# A nanobody over the helix and C-terminal edge of the protease Prp

## The covered surface

The surface covered here combines one helix, the strand that follows it and nearby loops. The helix offers greasy side chains interrupted by charged ones, while the loops add aromatic rings and an acidic residue. The target is the ribosomal processing cysteine protease Prp from Spirochaetota, possibly a single domain of it. Prp is known in bacteria for trimming the N-terminal extension of a ribosomal protein. The binder is a nanobody. All structures and binding effects described here are computed from structural models; none is measured.

Target sequence: MIKVIFIKKEKCNSTYAYNFIEISGHASYNSNISLPCAAISFLIQSVSGFLKLHNIEACQDDGDTCSFNLDKLKQFDPDLVDYFVFSLKLIARDFPDDINIIY

Starting binder sequence: QVQLVETGGGLVQAGGSLRLSCATSGFTSNPFLSGWYRQAPGKERELVASISSNGRTGYADSVKGRFTISRDNAKNTISLEMNSLKPDDTAVYYCNIDDLFSVDPQNWGQGTQVTVSS

Structure prediction before any mutation:
Amino acid sequence: MIKVIFIKKEKCNSTYAYNFIEISGHASYNSNISLPCAAISFLIQSVSGFLKLHNIEACQDDGDTCSFNLDKLKQFDPDLVDYFVFSLKLIARDFPDDINIIY
Amino acid sequence: QVQLVETGGGLVQAGGSLRLSCATSGFTSNPFLSGWYRQAPGKERELVASISSNGRTGYADSVKGRFTISRDNAKNTISLEMNSLKPDDTAVYYCNIDDLFSVDPQNWGQGTQVTVSS
């Protein structure tokens, strides 16, 4: 089960209903790479790699959870925020038994 | 902005059944995710069942085989049929529709209380 959690972390004046996305878990119980895991992993790595290419510190990976700060992403590129959120939800639409969107 | 109203909650004995209904102001023509969430006092909200705009469904492991989600586009409703209810299913149940072309999630309504007595 992949969990995609939209979180409002307490900070002052963010106008968003949430300002962090945390992604964790696995969609497969065997050694084969599942389609939903591959799609989520590609999206995470492509966005985080693009941010690192531009020296933007907006994601962290502690080994279990990959965390994205949407306020920092928006300061860099608000279209990237829309792309990232849309892409997460689009993958979840096709794999609702493997990906949980949580608010 | 989609408006959502949950109904069908109540008090039921363990092993009983309930059918929750979520009346919506309408389904978007955009891709969307929809589903039922629940929250017990002092616990975090959890996803119970989902049905996407393309008709695919997902269930939490704790409810698989007992709960069935469905959508009726003509009546603008999302339903959750709950069978073999357990005391651990006691919670406030909320429905949600998440339009993929909207970045912000929808506001949560008041929900409908489900109480399962042993």
């Amino acid at each position: 089960m992949i969990k995609v959690i939209f979180i409002k972390k307490e900070k002052c004046n963010s106008t968003y209903a949430y300002n962090f996305i945390e992604i964790s878990g696995h969609a497969s119980y065997n050694s084969n790479i599942s389609l939903p895991c591959a799609a989520i992993s590609f999206l995470i790595q492509s966005v985080s790699g693009f941010l690192k290419l531009h020296n933007i510190e907006a994601c962290q990976d502690d080994g279990d959870t990959c965390s994205f700060n949407l306020d920092k992403l928006k300061q860099f590129d608000p279209d990237l925020v829309d792309y990232f959120v849309f892409s997460l939800k689009l993958i979840a639409r096709d794999f609702p038994d493997d990906i949980n969107i949580i608010y | 902005q989609v408006q959502l109203v949950e109904t069908g909650g109540g008090l039921v004995q363990a092993g009983g059944s309930l059918r929750l209904s979520c009346a919506t102001s309408g389904f978007t023509s955009n891709p969307f995710l929809s589903g039922w969430y629940r929250q017990a006092p002092g616990k975090e909200r959890e996803l119970v069942a989902s049905i996407s705009s393309n008709g695919r469904t997902g269930y939490a492991d704790s409810v698989k085989g007992r709960f069935t989600i469905s959508r009726d586009n003509a009546k603008n409703t999302i339903s959750l049929e709950m069978n073999s209810l357990k005391p651990d299913d006691t919670a406030v149940y909320y429905c949600n529709i998440d339009d993929l072309f909207s970045v912000d999630p929808q506001n949560w309504g008041q929900g409908t209380q489900v109480t399962v007595s042993s």

Numbering is sequential along each chain, not an antibody scheme. In the starting model, the binder's CDR3 lies along the target helix. Its Leu100 packs on the target's Phe86, Lys89 and Leu90, Phe101 also meets Phe86, and Val103 reaches Asp82 and Val85. Asp98 forms a salt bridge with the target's Lys89. Leu33 in CDR1 and Ser52 and Asn54 in CDR2 gather around the target's Arg93, and framework residues Tyr37, Leu47 and Trp108 cover its strand and Tyr103. Each round below changes the template, the best design so far by prediction.

## CDR loops along the helix

The first round pairs Gly58Ser in CDR2 with Leu100Ile in CDR3. With these changes, the predicted hold of the binder on the target loosens, and the template stays as it is. Gly58 only grazes the target's Pro96 and Asp97, whereas Leu100 sits firmly on Phe86, Lys89 and Leu90. The model finds no dependable position for either new side chain, so the contacts cannot say which change does the harm, or why.

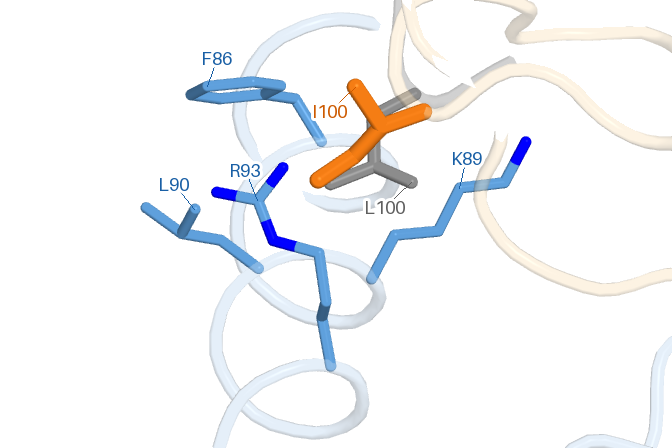
Leu100Ile in the binder, with the old side chain in gray, the new one in orange and the target's Phe86, Lys89, Leu90 and Arg93 in blue. Each close-up shows one of several predicted models, with close polar atoms joined by dashes; the description keeps to bonds found in a majority of the models.

The next round combines Pro31Leu in CDR1 with Ser102Lys in CDR3. Against the target, the pair makes for a better binder by prediction, and it becomes the new template. Pro31 has only a light touch on the target's Arg93; Leu31 packs on both Arg93 and Phe86, probably because its longer greasy side chain suits the aromatic ring. Lys102 stays as marginal to the target's Lys89 as Ser102 was, so its share is unclear. Elsewhere, Trp108 gains a hydrogen bond to the target's Tyr18, while Lys64 loses its salt bridge with Asp97.

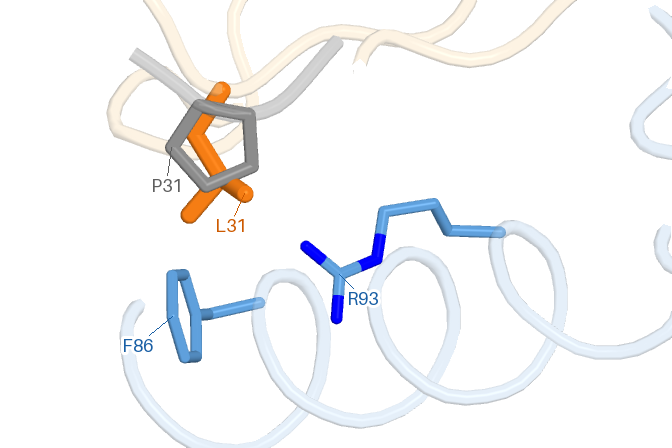
Pro31Leu in the binder, shown with Phe86 and Arg93 of the target.

Leu100Trp comes alone. The mutant is classed as strongly affinity-reducing by the model, and the template is kept. Leu100 fills a site between the target's Phe86, Lys89 and Leu90, and the model cannot place the tryptophan there with confidence. A plausible reading is that the double ring is too large for the space leucine occupies.

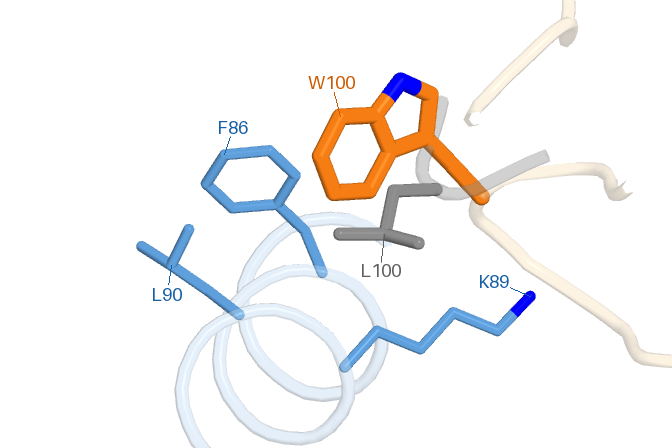
Leu100Trp in the binder, shown with Phe86, Lys89 and Leu90 of the target.

Asn54Arg in CDR2 and Leu100Glu in CDR3 are made together. Predicted binding to the target drops by a wide margin, and the template does not change. Asn54 packs on the target's Arg93 and hydrogen-bonds to Asp94, while Leu100 covers the greasy patch. Neither replacement settles into a trustworthy position. Placing a negative charge against Phe86 and Leu90 is a likely cost, but the two changes are not separated.

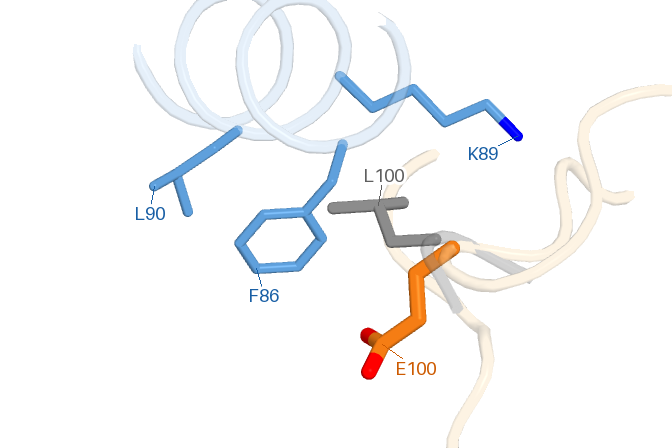
Leu100Glu in the binder, shown with Phe86, Lys89 and Leu90 of the target.

## CDR2 beside the strand

Ser50Tyr alters a CDR2 residue that just reaches the target's Pro96. Given this change, the model would expect diminished binding, so the template stands. Yet the contacts multiply: Tyr50 packs on Pro96, Asn100 and Ile101, and its side chain hydrogen-bonds to the backbone of Ile101. The added contacts do not explain the loss; perhaps fitting so bulky a ring costs more than they return.

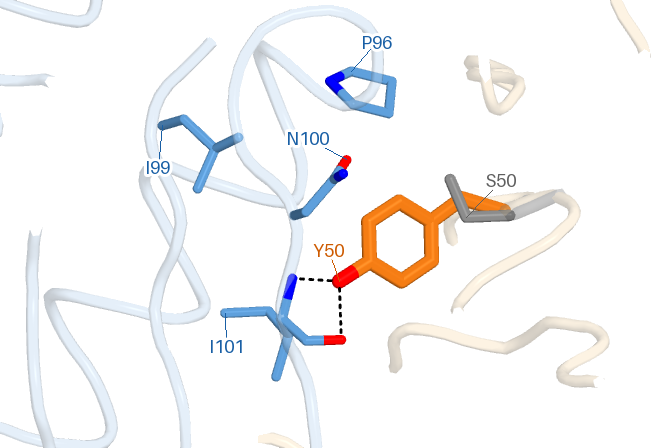
Ser50Tyr in the binder, shown with Pro96, Ile99, Asn100 and Ile101 of the target.

Ser50Tyr returns in the next round, now with Phe101Ser in CDR3. If you make both changes in this binder, predicted binding goes down sharply, and the template remains. Phe101 packs on the target's Phe86, a contact that serine is too small and polar to replace well. Neither new side chain has a reliable modelled position. Ser50Tyr alone is already unfavorable, though less so, which suggests that Phe101Ser adds to the damage.

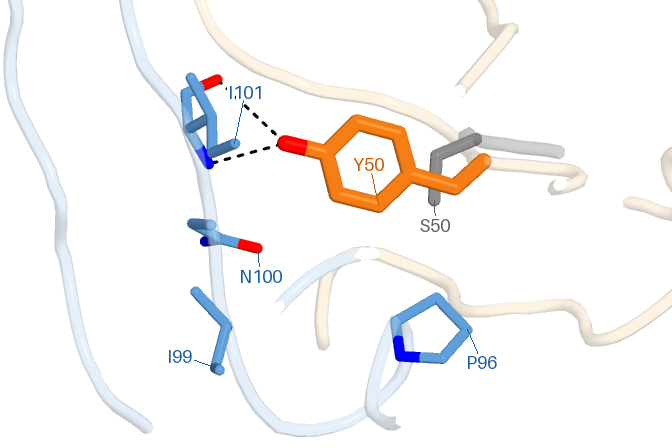
Ser50Tyr in the binder, in the round that also carries Phe101Ser, shown with Pro96, Ile99, Asn100 and Ile101 of the target.

## CDR3 from its base to its tip

Pro105Gly falls near the base of CDR3, where the proline packs on the target's Tyr18 and Tyr103. With this change, the predicted hold of the binder tightens, and the glycine enters the template. Gly105 itself does little more than brush Lys89, but the neighboring Gln106 now packs on both tyrosines. The smaller residue probably makes room for it. The gain comes despite two losses: Leu33 no longer packs on Ala92, and Trp108 gives up its hydrogen bond to Tyr18.

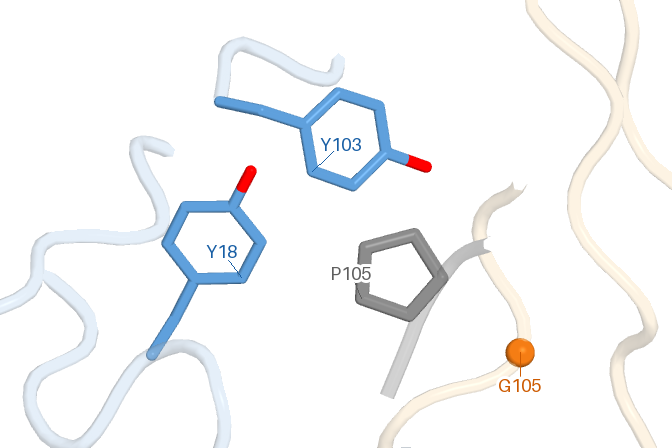
Pro105Gly in the binder, shown with Tyr18 and Tyr103 of the target.

Leu31Ile in CDR1 is paired with Leu100Gln in CDR3. Against the target, the two make for a worse binder by prediction, and the template is retained. Leu31 packs on Phe86, Leu90 and Arg93; Ile31 keeps only a faint contact with Arg93. Gln100 packs on Lys89 and Arg93, and its side chain hydrogen-bonds to the backbone of Lys89, but it leaves Phe86 and Leu90. Trading greasy cover for polar contact likely costs binding here. Leu33 also loses Lys89 and Arg93, and new backbone hydrogen bonds from Tyr59 to Asp97 and Lys102 to Lys89 do not make up the difference.

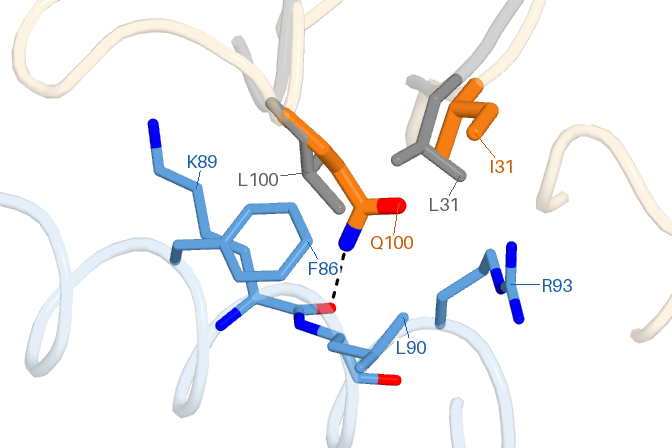
Leu100Gln and Leu31Ile in the binder, shown with Phe86, Lys89, Leu90 and Arg93 of the target.

Thr57Leu in CDR2 and Val103Ile in CDR3 follow. The mutant is classed as affinity-reducing by the model, and the template holds. Residue 57 skims the target's Pro96 and Asp97 both before and after. Val103, by contrast, packs on Tyr16, Asp82 and Val85 and makes a backbone hydrogen bond to Lys89; Ile103 keeps only Asp82. The slightly larger side chain may fit this site less well. Packing of Leu100 on Leu90, Phe101 on Phe86 and Asp104 on Tyr16 disappears too.

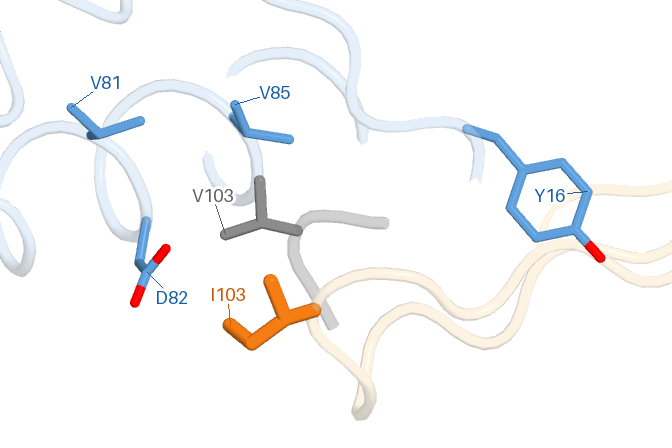
Val103Ile in the binder, shown with Tyr16, Val81, Asp82 and Val85 of the target.

Leu100Ile now returns, this time beside Phe101Tyr. Predicted binding of the binder to the target rises, and both changes pass into the template. Ile100 packs on Phe86, Lys89 and Arg93, giving up Leu90, while Tyr101 keeps the aromatic contact with Phe86. Leu33 regains Ala92, and Lys102 makes a backbone hydrogen bond to Lys89. The same isoleucine accompanies a loss in the first round, with a different partner and template, so neither change can claim the gain.

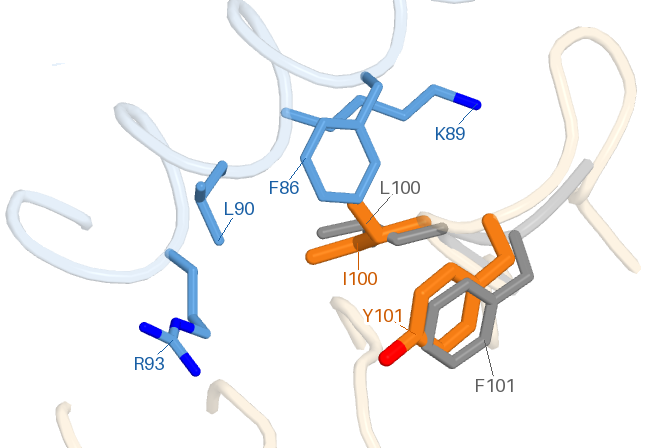
Leu100Ile and Phe101Tyr in the binder, shown with Phe86, Lys89, Leu90 and Arg93 of the target.

Leu31His in CDR1 is combined with Asn54Leu in CDR2. Given these changes, the model would expect greatly diminished binding, and the template is unaltered. His31 merely grazes Arg93, losing Phe86 and Leu90. Leu54 packs on Arg93 and Asp94 but cannot hydrogen-bond to Asp94 through its side chain as Asn54 does. Losing a polar partner for that acid is a probable cost, although the round cannot divide the blame. CDR3 also loosens, with Ile100 leaving Arg93, Val103 leaving Val81, and Lys102 losing its hydrogen bond to Lys89.

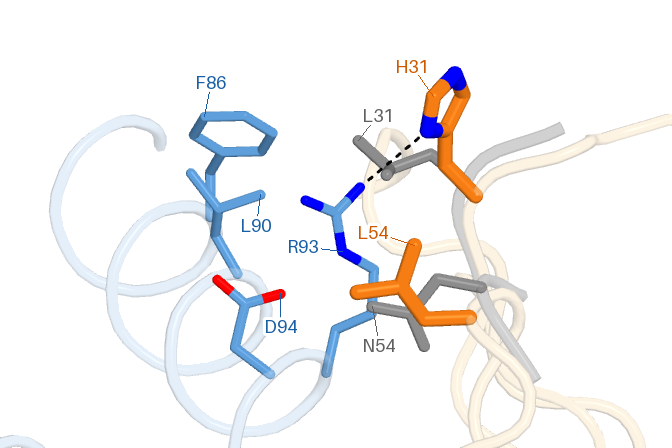
Asn54Leu and Leu31His in the binder, shown with Phe86, Leu90, Arg93 and Asp94 of the target.

Leu31Pro and Ile100Leu together restore the starting residues at both positions. If you make them in this binder, predicted binding goes down, and the template keeps Leu31 and Ile100. Pro31 packs on Arg93 alone, whereas Leu31 also covers Phe86 and Leu90; its smaller greasy surface is a reasonable cause. Leu100 regains Leu90 but gives up Arg93. Leu33 loses Ala92, Val103 loses Val81, and the Lys102 hydrogen bond goes. The separate effects remain unknown.

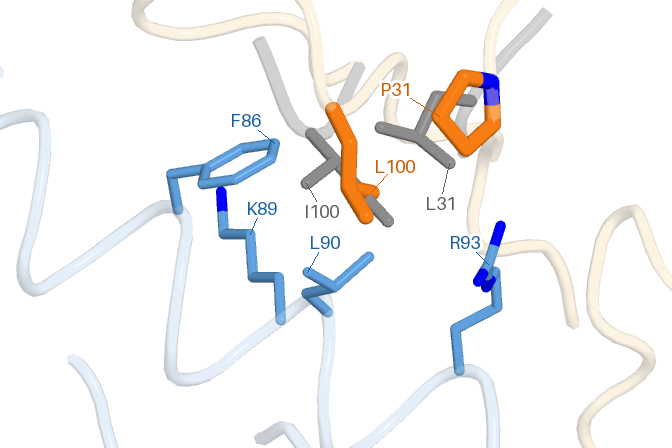
Ile100Leu and Leu31Pro in the binder, shown with Phe86, Lys89, Leu90 and Arg93 of the target.

## CDR2 and the end of the helix

Thr57Ile in CDR2 is joined by Asn96Ile at the start of CDR3. With the pair, the predicted hold on the target is essentially unchanged, and the template stays. Ile57 touches Pro96 and Asp97 as lightly as Thr57 does. Ile96 packs on Tyr103, which Asn96 scarcely meets, and Tyr37 adds packing on Ile101. The contacts alone do not show why these additions bring no predicted benefit.

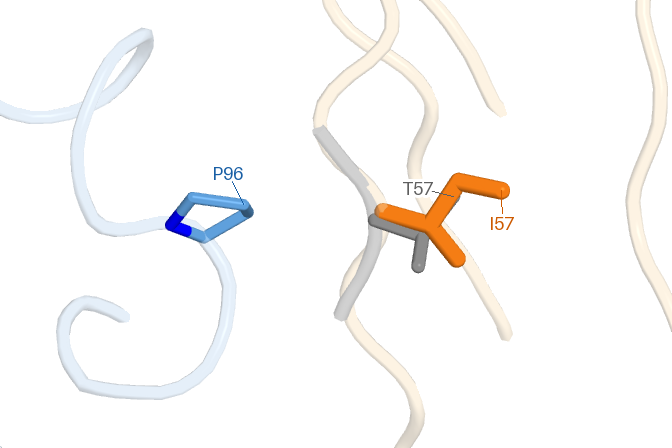
Thr57Ile in the binder, shown with Pro96 of the target.

Ser53Asp puts an acid in CDR2 near the target's Arg93. Against the target, it makes for a binder of about the same predicted strength, and the template is not replaced. Ser53 makes little contact, while Asp53 packs on Arg93 and forms a salt bridge with it, as opposite charges allow. Arg56 also gains a salt bridge with Asp94. In exchange, Leu33 stops packing on Lys89 and Arg93, which may cancel the benefit.

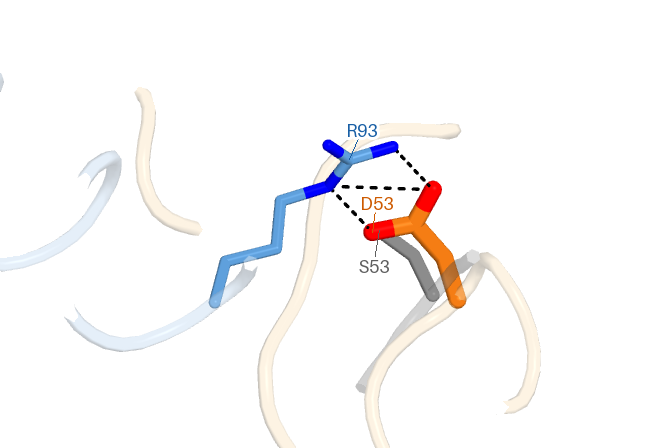
Ser53Asp in the binder, shown with Arg93 of the target.

Ser52Met in CDR2 and Tyr101Lys in CDR3 are tried together. The mutant is classed as affinity-reducing by the model, and the template persists. Met52 packs on Arg93 and Pro96 but loses the hydrogen bond from Ser52's side chain to the backbone of Arg93. Lys101 finds no stable partner on the target, where Tyr101 packs on Phe86; replacing an aromatic ring with a charged chain is a likely penalty. Lys64 also loses its salt bridge with Asp97. The two changes are not tested apart.

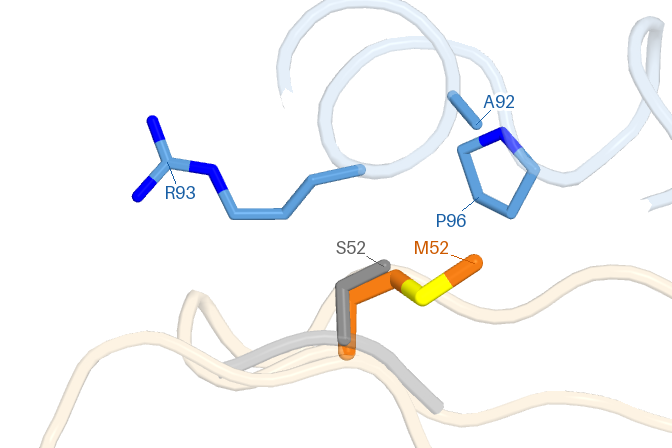
Ser52Met in the binder, shown with Ala92, Arg93 and Pro96 of the target.

## The CDR3 core and base

Asp98Glu lengthens an acidic side chain without altering its charge. Predicted binding to the target drops heavily, and the template keeps its aspartate. Asp98 packs on Lys89, forms a salt bridge with it and hydrogen-bonds to Tyr103. The model offers no reliable position for Glu98. Since the charge is the same, the extra length is the likely problem.

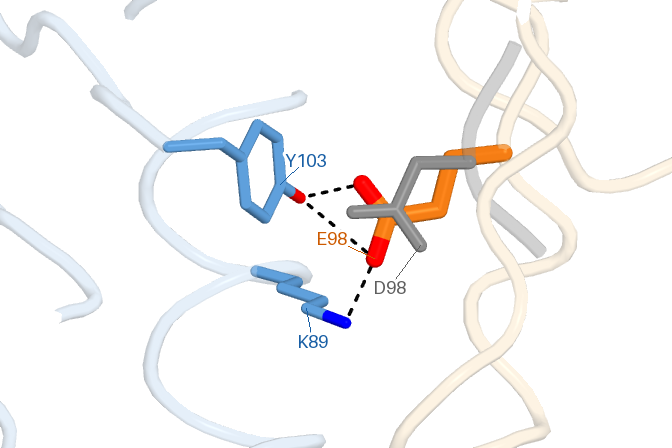
Asp98Glu in the binder, shown with Lys89 and Tyr103 of the target.

Ile100Tyr returns to the center of the greasy patch. Given this change, the model would expect much weaker binding, and the template is left alone. Tyr100 still packs on Lys89 and Arg93 but loses Phe86. Leu33 loses Lys89, Ala92 and Arg93 as well. The ring is probably too bulky for this site, in keeping with the result for tryptophan.

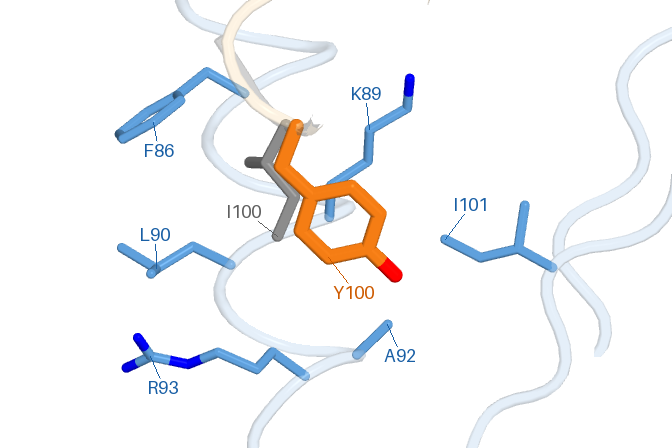
Ile100Tyr in the binder, shown with Phe86, Lys89, Leu90, Ala92, Arg93 and Ile101 of the target.

Gly105Phe places a large ring where the template has no side chain. If you make this change in the binder, predicted binding goes far down, and the template remains. Phe105 meets only the fringe of Lys89, just as Gly105 does. Gln106 loses Tyr18 and Val103 loses Val81, perhaps because the ring crowds this part of CDR3. Val103 gains a backbone hydrogen bond to Tyr18 and Arg56 a salt bridge with Asp94, but neither rescues the prediction.

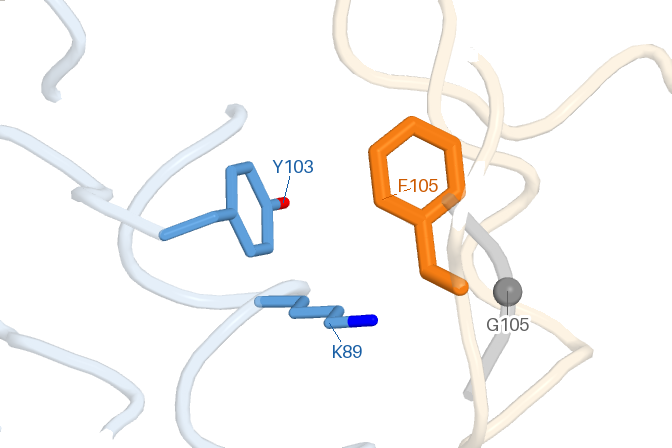
Gly105Phe in the binder, shown with Lys89 and Tyr103 of the target.

## The assembled interface

The best design overall is the template set by Leu100Ile with Phe101Tyr. It also carries Pro31Leu, Ser102Lys and Pro105Gly, and is predicted to bind far better than the starting design.

Best binder sequence: QVQLVETGGGLVQAGGSLRLSCATSGFTSNLFLSGWYRQAPGKERELVASISSNGRTGYADSVKGRFTISRDNAKNTISLEMNSLKPDDTAVYYCNIDDIYKVDGQNWGQGTQVTVSS

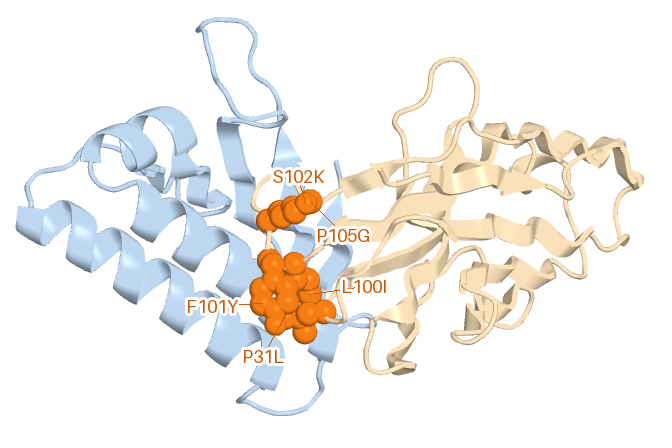
The whole complex, with the target in pale blue, the binder in pale orange and the side chains that differ from the start as orange spheres.

## What this target asks of a binder

The predictions favor greasy cover over the target's Phe86 and its neighbors. At position 31, leucine is the favored residue, and isoleucine, histidine and proline all appear in weaker combinations. Position 100 wants a mid-sized aliphatic side chain. Tryptophan and tyrosine are unfavorable there on their own, and glutamate and glutamine appear only in losing pairs. The choice between leucine and isoleucine depends on context. Position 101 seems to want an aromatic ring, since serine and lysine both accompany losses.

Aspartate at 98 is the clearest polar requirement: it pairs with the target's Lys89, and even glutamate is a poor substitute. Around Arg93 and Asp94, the predictions favor keeping Ser52 and Asn54, though their replacements are tested only alongside other changes. Valine at 103 also looks worth keeping, with the same caution. Near Tyr18 and Tyr103, a small residue at 105 is preferred, with Gln106 beside it to pack on both rings.

What to avoid is bulk at 50, 100 or 105, and charge against the greasy patch. New contacts are not a sufficient guide: Ser50Tyr gains several and is predicted to weaken binding, while Ser53Asp gains a salt bridge and changes little.